# Nanobody edits against a bdelloid proteasome activator

The target is the proteasome activator complex subunit 4 C-terminal domain-containing protein from Bdelloidea.

Target sequence, possibly a single domain: MTFIAGVLGLCAIVLSSPYDIPTHVPDALMLLCEHLDDPDLIQKSIKQCLSEFRRTHHDSWHEHRERFTQDQLTILADALVSHNYYI

Starting nanobody, numbered sequentially along the chain: QVQLVESGGGSVQAGGSLRLSCAASGYTSSIEQLGWFRQAPGKEREGVAALLIEFNVTYYADSVKGRFTVSLDNAKNTVYLQMNSLKPEDTALYYCAAGLEESDERFRPSAYDYWGQGTQVTVSA

Modelled complex:
């Protein structure tokens, strides 16, 4: 069972540096992506966080993606492209 | 517009390799995804491989995983399909496709806006 407080904590980590990728952020994103099939409240919170993350990191993404493994990038692409949840 | 021109097709015996090229020209900065499709006679066009450009992520149909590899040369605006361990059932007309938007329906032709004319690949037993 996933508690919303844990999800909000991970989202805070992910969104804390809107123009940079601190060391913890890729792992935090992977944990969030693991819970995209959770109940609607949790799922909505994660999708909102991922959309905000993409929006704030878009302009320098070519540099930022170097902080991720190829497997992590695939997981992010699957999460972010599915159903057009970003703005 | 975007123009796509495939090349590198030909005839090869089973177990052989071919490398297809797809040269893109025109307004190529608008392309968000690239795909490779194939169509055998009497069959529907099917997606084989796809590339999400921004993410630099590739996808493959199960029938070609481990045998086919997509790569992109940004300097030449050219996407490649390396085909190894070819089988007679890989015989088809191969198409390059370009989409202006990312899509999770990336193996469906409707996800793509521009198409090449195709290059024939024939694999003999």

All structures and binding effects here are computed predictions rather than measurements.

## E32K, D104E and R106Y

What happens when the nanobody receives E32K in CDR1, with D104E and R106Y in CDR3?

Result: Predicted affinity falls sharply, with no reliable binding mode. Originally, binder Asp104 rests on target Ser82, Arg106 grazes target Asp78 and Val81, and Glu32 makes no lasting contact. Losing positive charge near Asp78 may contribute. The starting nanobody remains the working design.

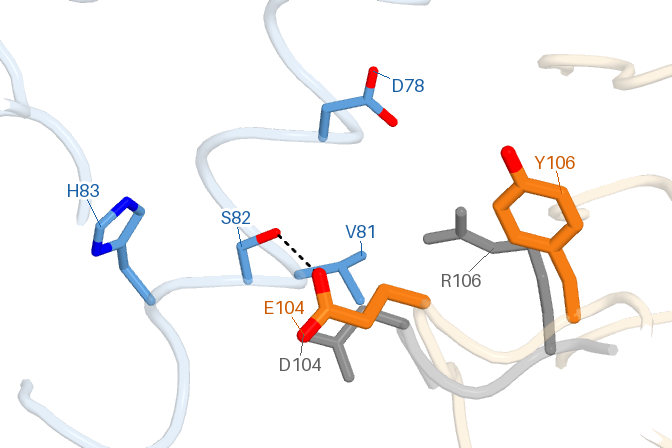
D104E and R106Y near target Asp78, Val81 and Ser82, with old side chains gray, new ones orange and target residues blue. Dashes in these pictures mark polar contacts in a single prediction; only those that persist from model to model count as bonds in the text.

## L52R and D104E

How does D104E fare alongside L52R in CDR2?

Result: The pair is predicted to destabilize the complex severely, leaving no dependable pose. Binder Leu52 lies at the edge of target Ala77 and Val81, a nonpolar patch that probably suits a long, charged arginine poorly. D104E could also be responsible.

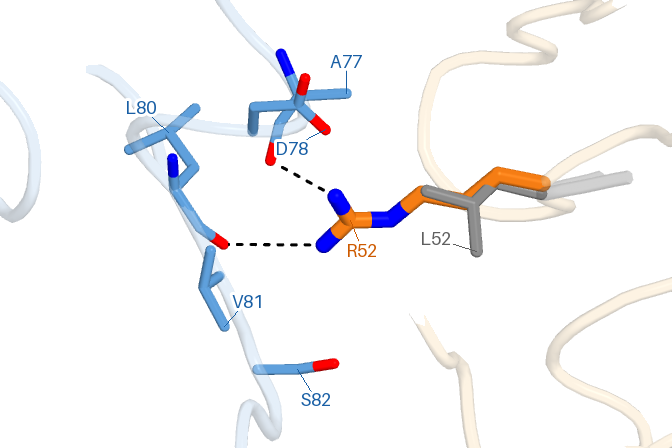
L52R beside target Ala77 and Val81.

## F55L and D104I

What follows from F55L in CDR2 and D104I in CDR3?

Result: Predicted affinity rises, and this becomes the working design. Like phenylalanine, binder Leu55 packs against target Arg54, Ala77 and Leu80, but it trades Leu76 for packing and a backbone hydrogen bond with Trp61. Binder residue 104 shifts from target Ser82 to Val81, a natural partner for isoleucine. Either edit could supply the gain.

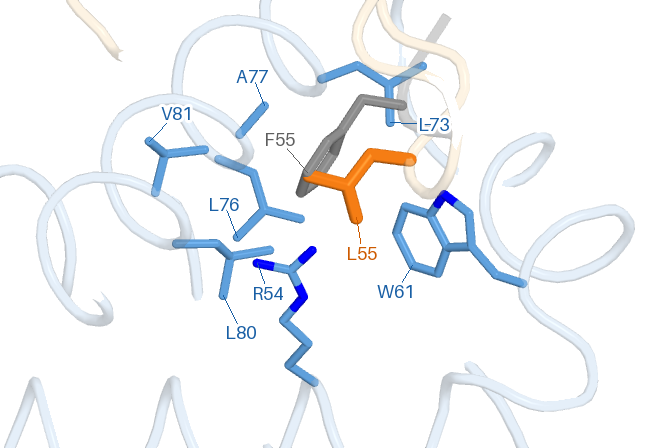
F55L among target Arg54, Trp61, Leu76, Ala77 and Leu80.

## V57T and Y59P

How does CDR2 respond to V57T and Y59P?

Result: Predicted affinity drops steeply, and the pose becomes uncertain. Binder Val57 covers target Leu73, Thr74 and Ala77, while Tyr59 lies against Thr74 and hydrogen-bonds to Asp78. Threonine brings polarity to a largely nonpolar surface, and proline removes the aromatic ring and may distort the strand.

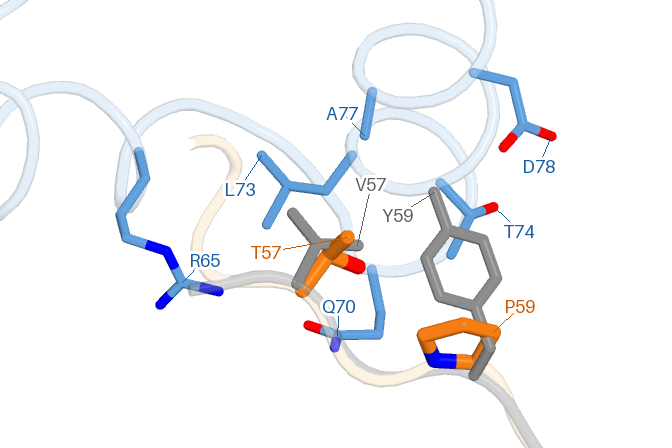
V57T and Y59P, overlaid on the earlier pose, near target Leu73, Thr74, Ala77 and Asp78.

## E54W, N56S and R106K

What do E54W, N56S and R106K do together?

Result: They are predicted to destabilize the complex greatly, and no credible pose emerges. In the working design, binder Glu54 and Arg106 form salt bridges with target Arg54 and Asp78 respectively, and Asn56 contacts target Arg65. Lysine preserves its charge but tryptophan cannot pair ionically, making E54W a plausible culprit.

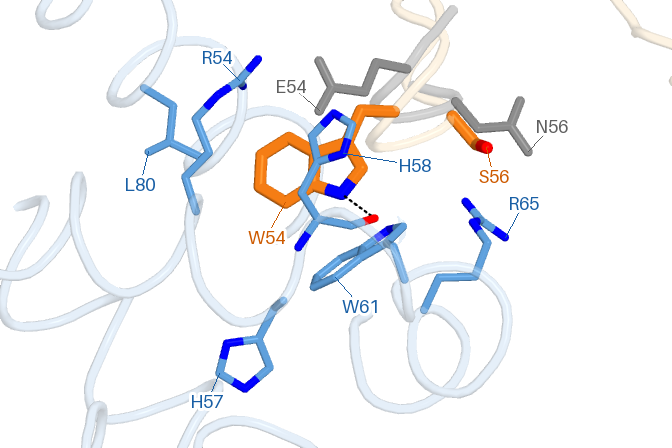
E54W and N56S near target Arg54, His58 and Arg65.

## L55P and V57I

What is the effect of L55P with V57I?

Result: A large fall in predicted affinity leaves the binding mode unresolved. Proline would shrink binder Leu55's nonpolar surface and constrain a backbone that hydrogen-bonds to target Trp61. Ile57's extra carbon might also crowd target Leu73 and Ala77.

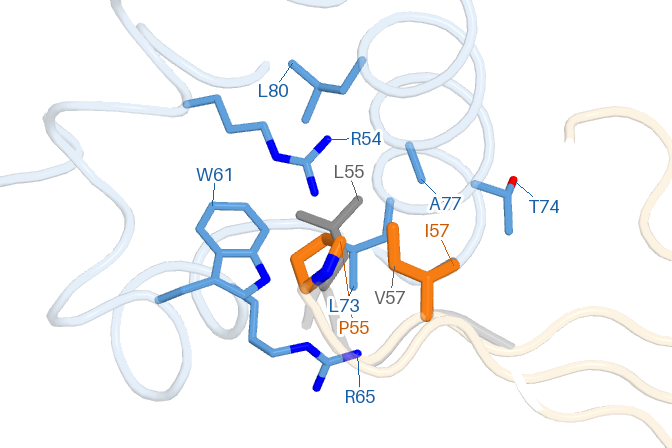
L55P and V57I, overlaid on the earlier pose, near target Trp61, Leu73 and Ala77.

## L55I and I104V

How do the aliphatic swaps L55I and I104V compare with the working design?

Result: Predicted affinity is far lower, without a trustworthy pose. Binder Ile55 branches closer to the backbone than leucine and may fit poorly between target Trp61 and Leu80. Val104 offers less reach toward target Val81. Shape seems to matter as well as hydrophobicity.

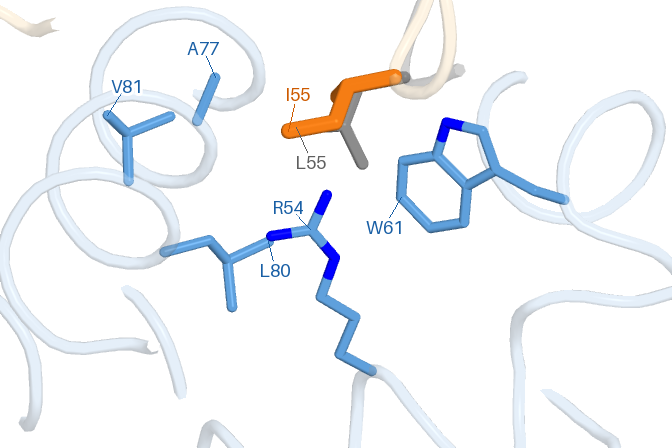
L55I among target Arg54, Trp61, Ala77 and Leu80.

## N56E, Y59W and E105R

What comes of N56E and Y59W in CDR2, plus E105R in CDR3?

Result: The edits are predicted to stabilize the complex and are carried forward. Binder Glu56 retains the contacts with target Arg65, whose charge it complements, and adds packing and a hydrogen bond with His62. Trp59 gives up the hydrogen bond to target Asp78 but spreads its larger ring over Thr74 and Ala77. Binder residue 105 has no stable contact before or after. Individual contributions remain unresolved.

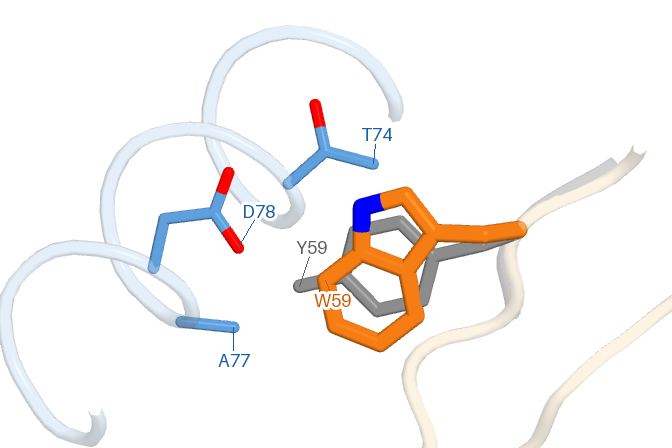
Y59W beside target Thr74, Ala77 and Asp78.

## E54M and I104Y

What happens with E54M and I104Y?

Result: Predicted affinity falls heavily, and the nanobody cannot be placed reliably. Methionine lacks the carboxylate with which binder Glu54 engages target Arg54 and His58. Binder Ile104 now sits against target Ser82, where tyrosine may be too bulky.

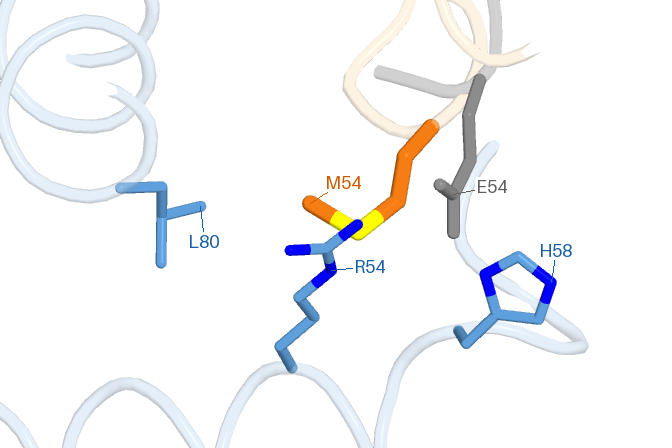
E54M near target Arg54, His58 and Leu80.

## L100E, E102A and S103F

How does CDR3 respond to L100E, E102A and S103F?

Result: The combination is predicted to destabilize the complex strongly, with no settled pose. Beforehand, binder Glu102 forms a salt bridge with target Arg54 and packs against Val81, which Ser103 only brushes. Leu100 makes no persistent target contact. Lost charge pairing, added bulk or an altered loop could each explain the loss.

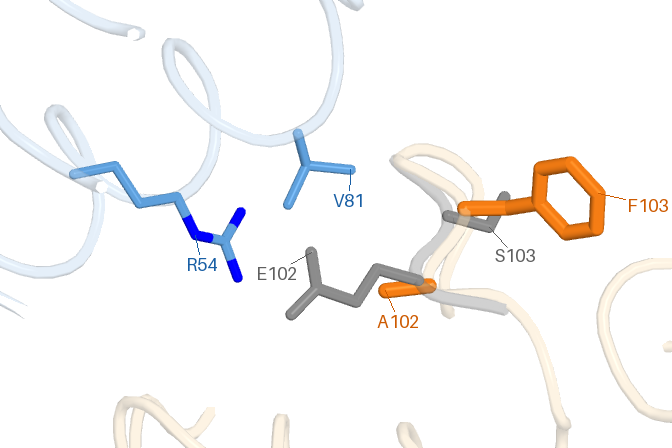
E102A and S103F, overlaid on the earlier pose, near target Arg54 and Val81.

## L52E and E56I

What if CDR2 gains one glutamate and loses another, through L52E and E56I?

Result: Predicted affinity plunges, and no convincing pose remains. Both edits appear mismatched: binder Glu52 would put charge beside nonpolar target Ala77 and Val81, while Ile56 cannot reproduce glutamate's side-chain hydrogen bond to target His62.

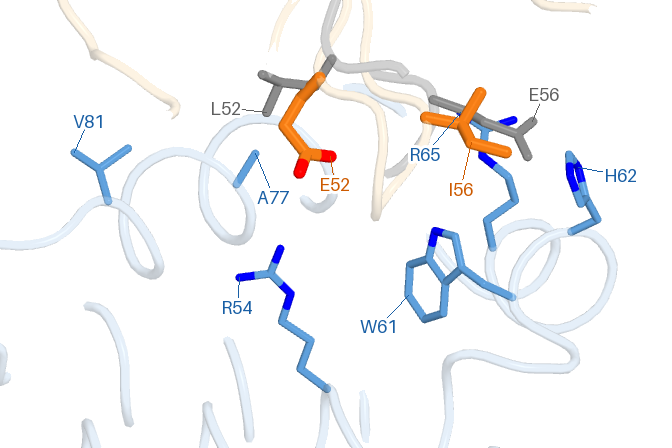
L52E and E56I near target His62, Arg65, Ala77 and Val81.

## W59Y and R106E

What does restoring tyrosine with W59Y do alongside R106E?

Result: A large drop in predicted affinity follows. Binder Tyr59 regains its hydrogen bond to target Asp78 but loses Ala77. Glu106 abandons arginine's salt bridge with Asp78 and finds no stable replacement. Since earlier working designs accommodate Tyr59, the charge reversal is the likelier cause.

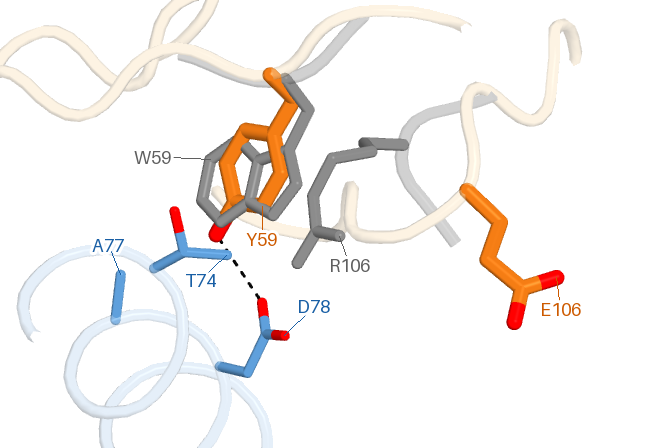
W59Y and R106E near target Thr74, Ala77 and Asp78.

## L55N and I104M

How does the design fare with L55N and I104M?

Result: These edits are predicted to destabilize the complex badly, leaving its arrangement uncertain. Binder Asn55 would bring a polar amide among target Trp61, Ala77 and Leu80, where leucine supplies nonpolar packing. Flexible Met104 may also sit less firmly against target Ser82.

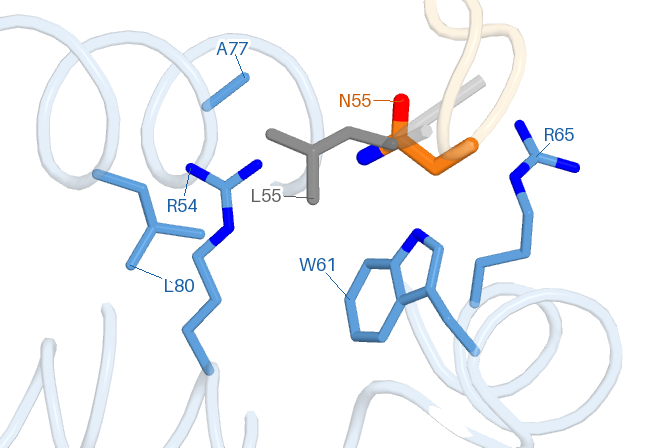
L55N, overlaid on the earlier pose, near target Trp61, Ala77 and Leu80.

## E102A and S103F

What do E102A and S103F do when Leu100 is retained?

Result: Predicted affinity rises, giving a new working design. Binder Ala102 loses the salt bridge to target Arg54, keeps Val81 and gains a backbone-to-backbone hydrogen bond with Ser82. Phe103 reaches well beyond serine, covering target Ser82, Asn84 and Ile87. Binder Leu52 also settles against target Ala77 and Val81.

This design differs from the earlier triple edit only at position 100, which implicates L100E in that loss. Contacts do not explain why, though Leu100 may support the loop's shape.

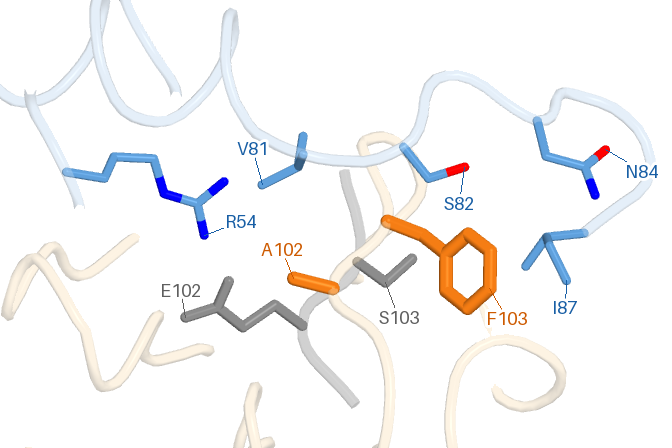
E102A and S103F near target Val81, Ser82, Asn84 and Ile87.

## L55F and A102Y

What happens when L55F and A102Y introduce aromatic rings?

Result: Predicted affinity falls a long way, with no dependable pose. Binder Leu55 currently nestles among target Trp61, Leu76, Ala77 and Leu80, where the starting design accommodates phenylalanine. Suspicion therefore leans toward Tyr102, which could obstruct the close backbone approach to target Ser82.

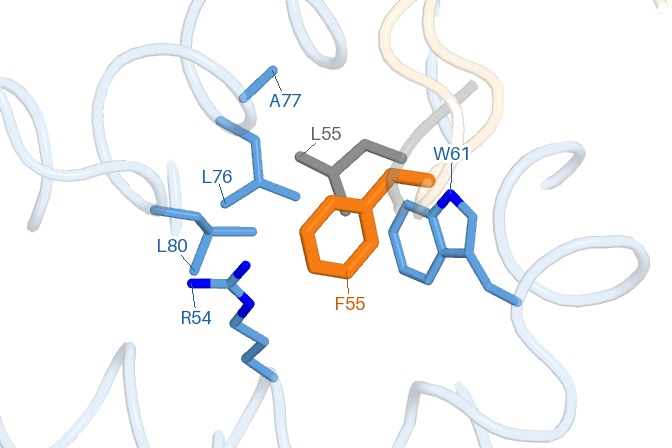
L55F among target Trp61, Leu76, Ala77 and Leu80.

## L55A, I104V and R108Y

What is the combined effect of L55A, I104V and R108Y?

Result: The complex is predicted to be greatly destabilized and lacks a reliable pose. Alanine removes most of binder Leu55's packing surface. Valine shortens Ile104, which now touches target Asp78, Val81, His83 and Tyr85. Tyrosine may not reproduce Arg108's hydrogen bond to the backbone of target Ile87.

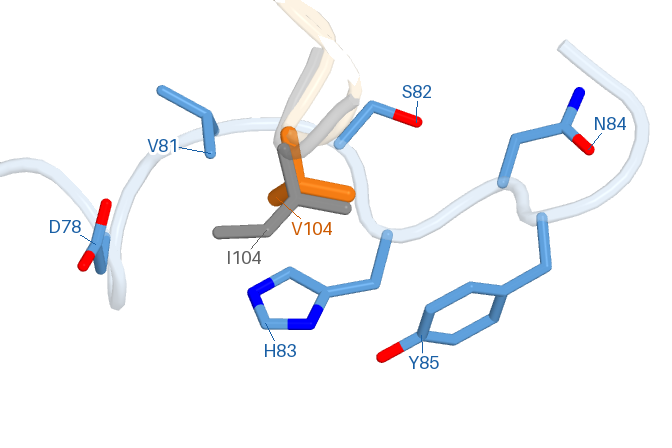
I104V, overlaid on the earlier pose, near target Asp78, Val81, His83 and Tyr85.

## L52A, F103S and R108E

How do L52A, F103S and R108E affect the design?

Result: Predicted affinity drops sharply. Binder Ala52 no longer reaches target Ala77 and Val81, Ser103 merely skims Val81, and Glu108 loses the bond to target Ile87. The backbone hydrogen bonds from binder Ala102 and Ile104 to target Ser82 also vanish, suggesting that side-chain contacts help hold the backbones together.

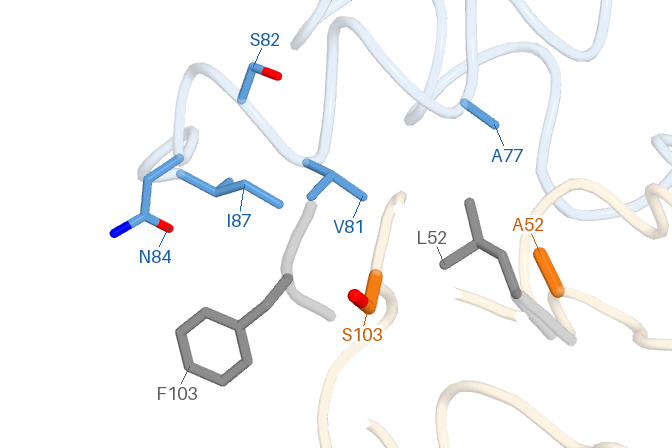
L52A and F103S near target Ala77, Val81, Ser82 and Ile87.

## F103V and I104L

What follows from F103V and I104L, both nonpolar replacements?

Result: The fall in predicted affinity is large. Binder Val103 retains only target Ile87, while Leu104 keeps Asp78 and Val81 but loses His83 and Tyr85. Both residues, along with binder Ala102, lose contact with target Ser82, and binder Arg105 releases target Tyr85. The smaller and differently branched side chains apparently fit this loop less well.

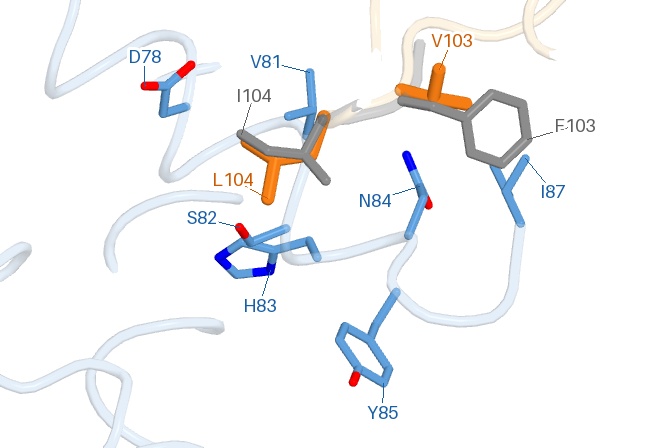
F103V and I104L near target Val81, Ser82, Tyr85 and Ile87.

## What this target wants from a binder

The best design carries F55L, N56E, Y59W, E102A, S103F, D104I and E105R. Its predicted affinity is far above the starting nanobody's, and its interface is modelled with moderate confidence.

Final sequence: QVQLVESGGGSVQAGGSLRLSCAASGYTSSIEQLGWFRQAPGKEREGVAALLIELEVTWYADSVKGRFTVSLDNAKNTVYLQMNSLKPEDTALYYCAAGLEAFIRRFRPSAYDYWGQGTQVTVSA

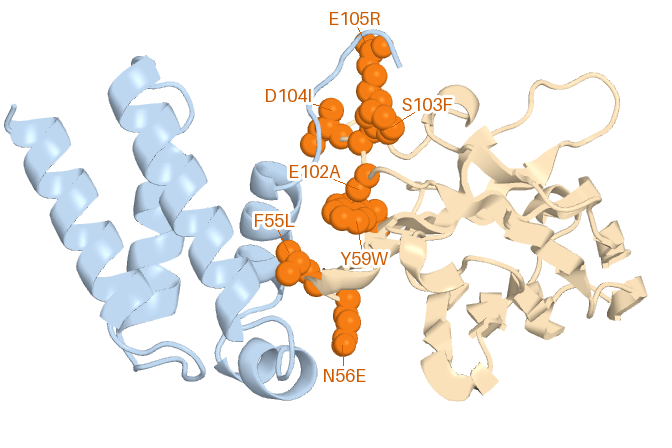
The whole final complex, with the target pale blue, the binder pale orange and changed side chains as orange spheres.

Because every design combines edits, most preferences are inferred. Against the target's helices, the predictions favor a nonpolar CDR2 surface: Leu55 among target Trp61, Leu76, Ala77 and Leu80, with Leu52, Val57 and Trp59 gathered around target Ala77. Complementary charges flank this patch, with binder Glu54, Glu56 and Arg106 pairing with target Arg54, Arg65 and Asp78 respectively.

Against the target's terminal loop, the predictions favor a small residue at binder position 102, an aromatic at 103 and isoleucine at 104, allowing backbone hydrogen bonds to target Ser82. Binder Arg105 and Arg108 add bonds to the backbone of target Tyr85 and Ile87.

The predictions disfavor designs that put charge at binder position 52 or 100, remove the flanking charges, introduce proline into CDR2, or reshape Leu55, Phe103 or Ile104, even conservatively.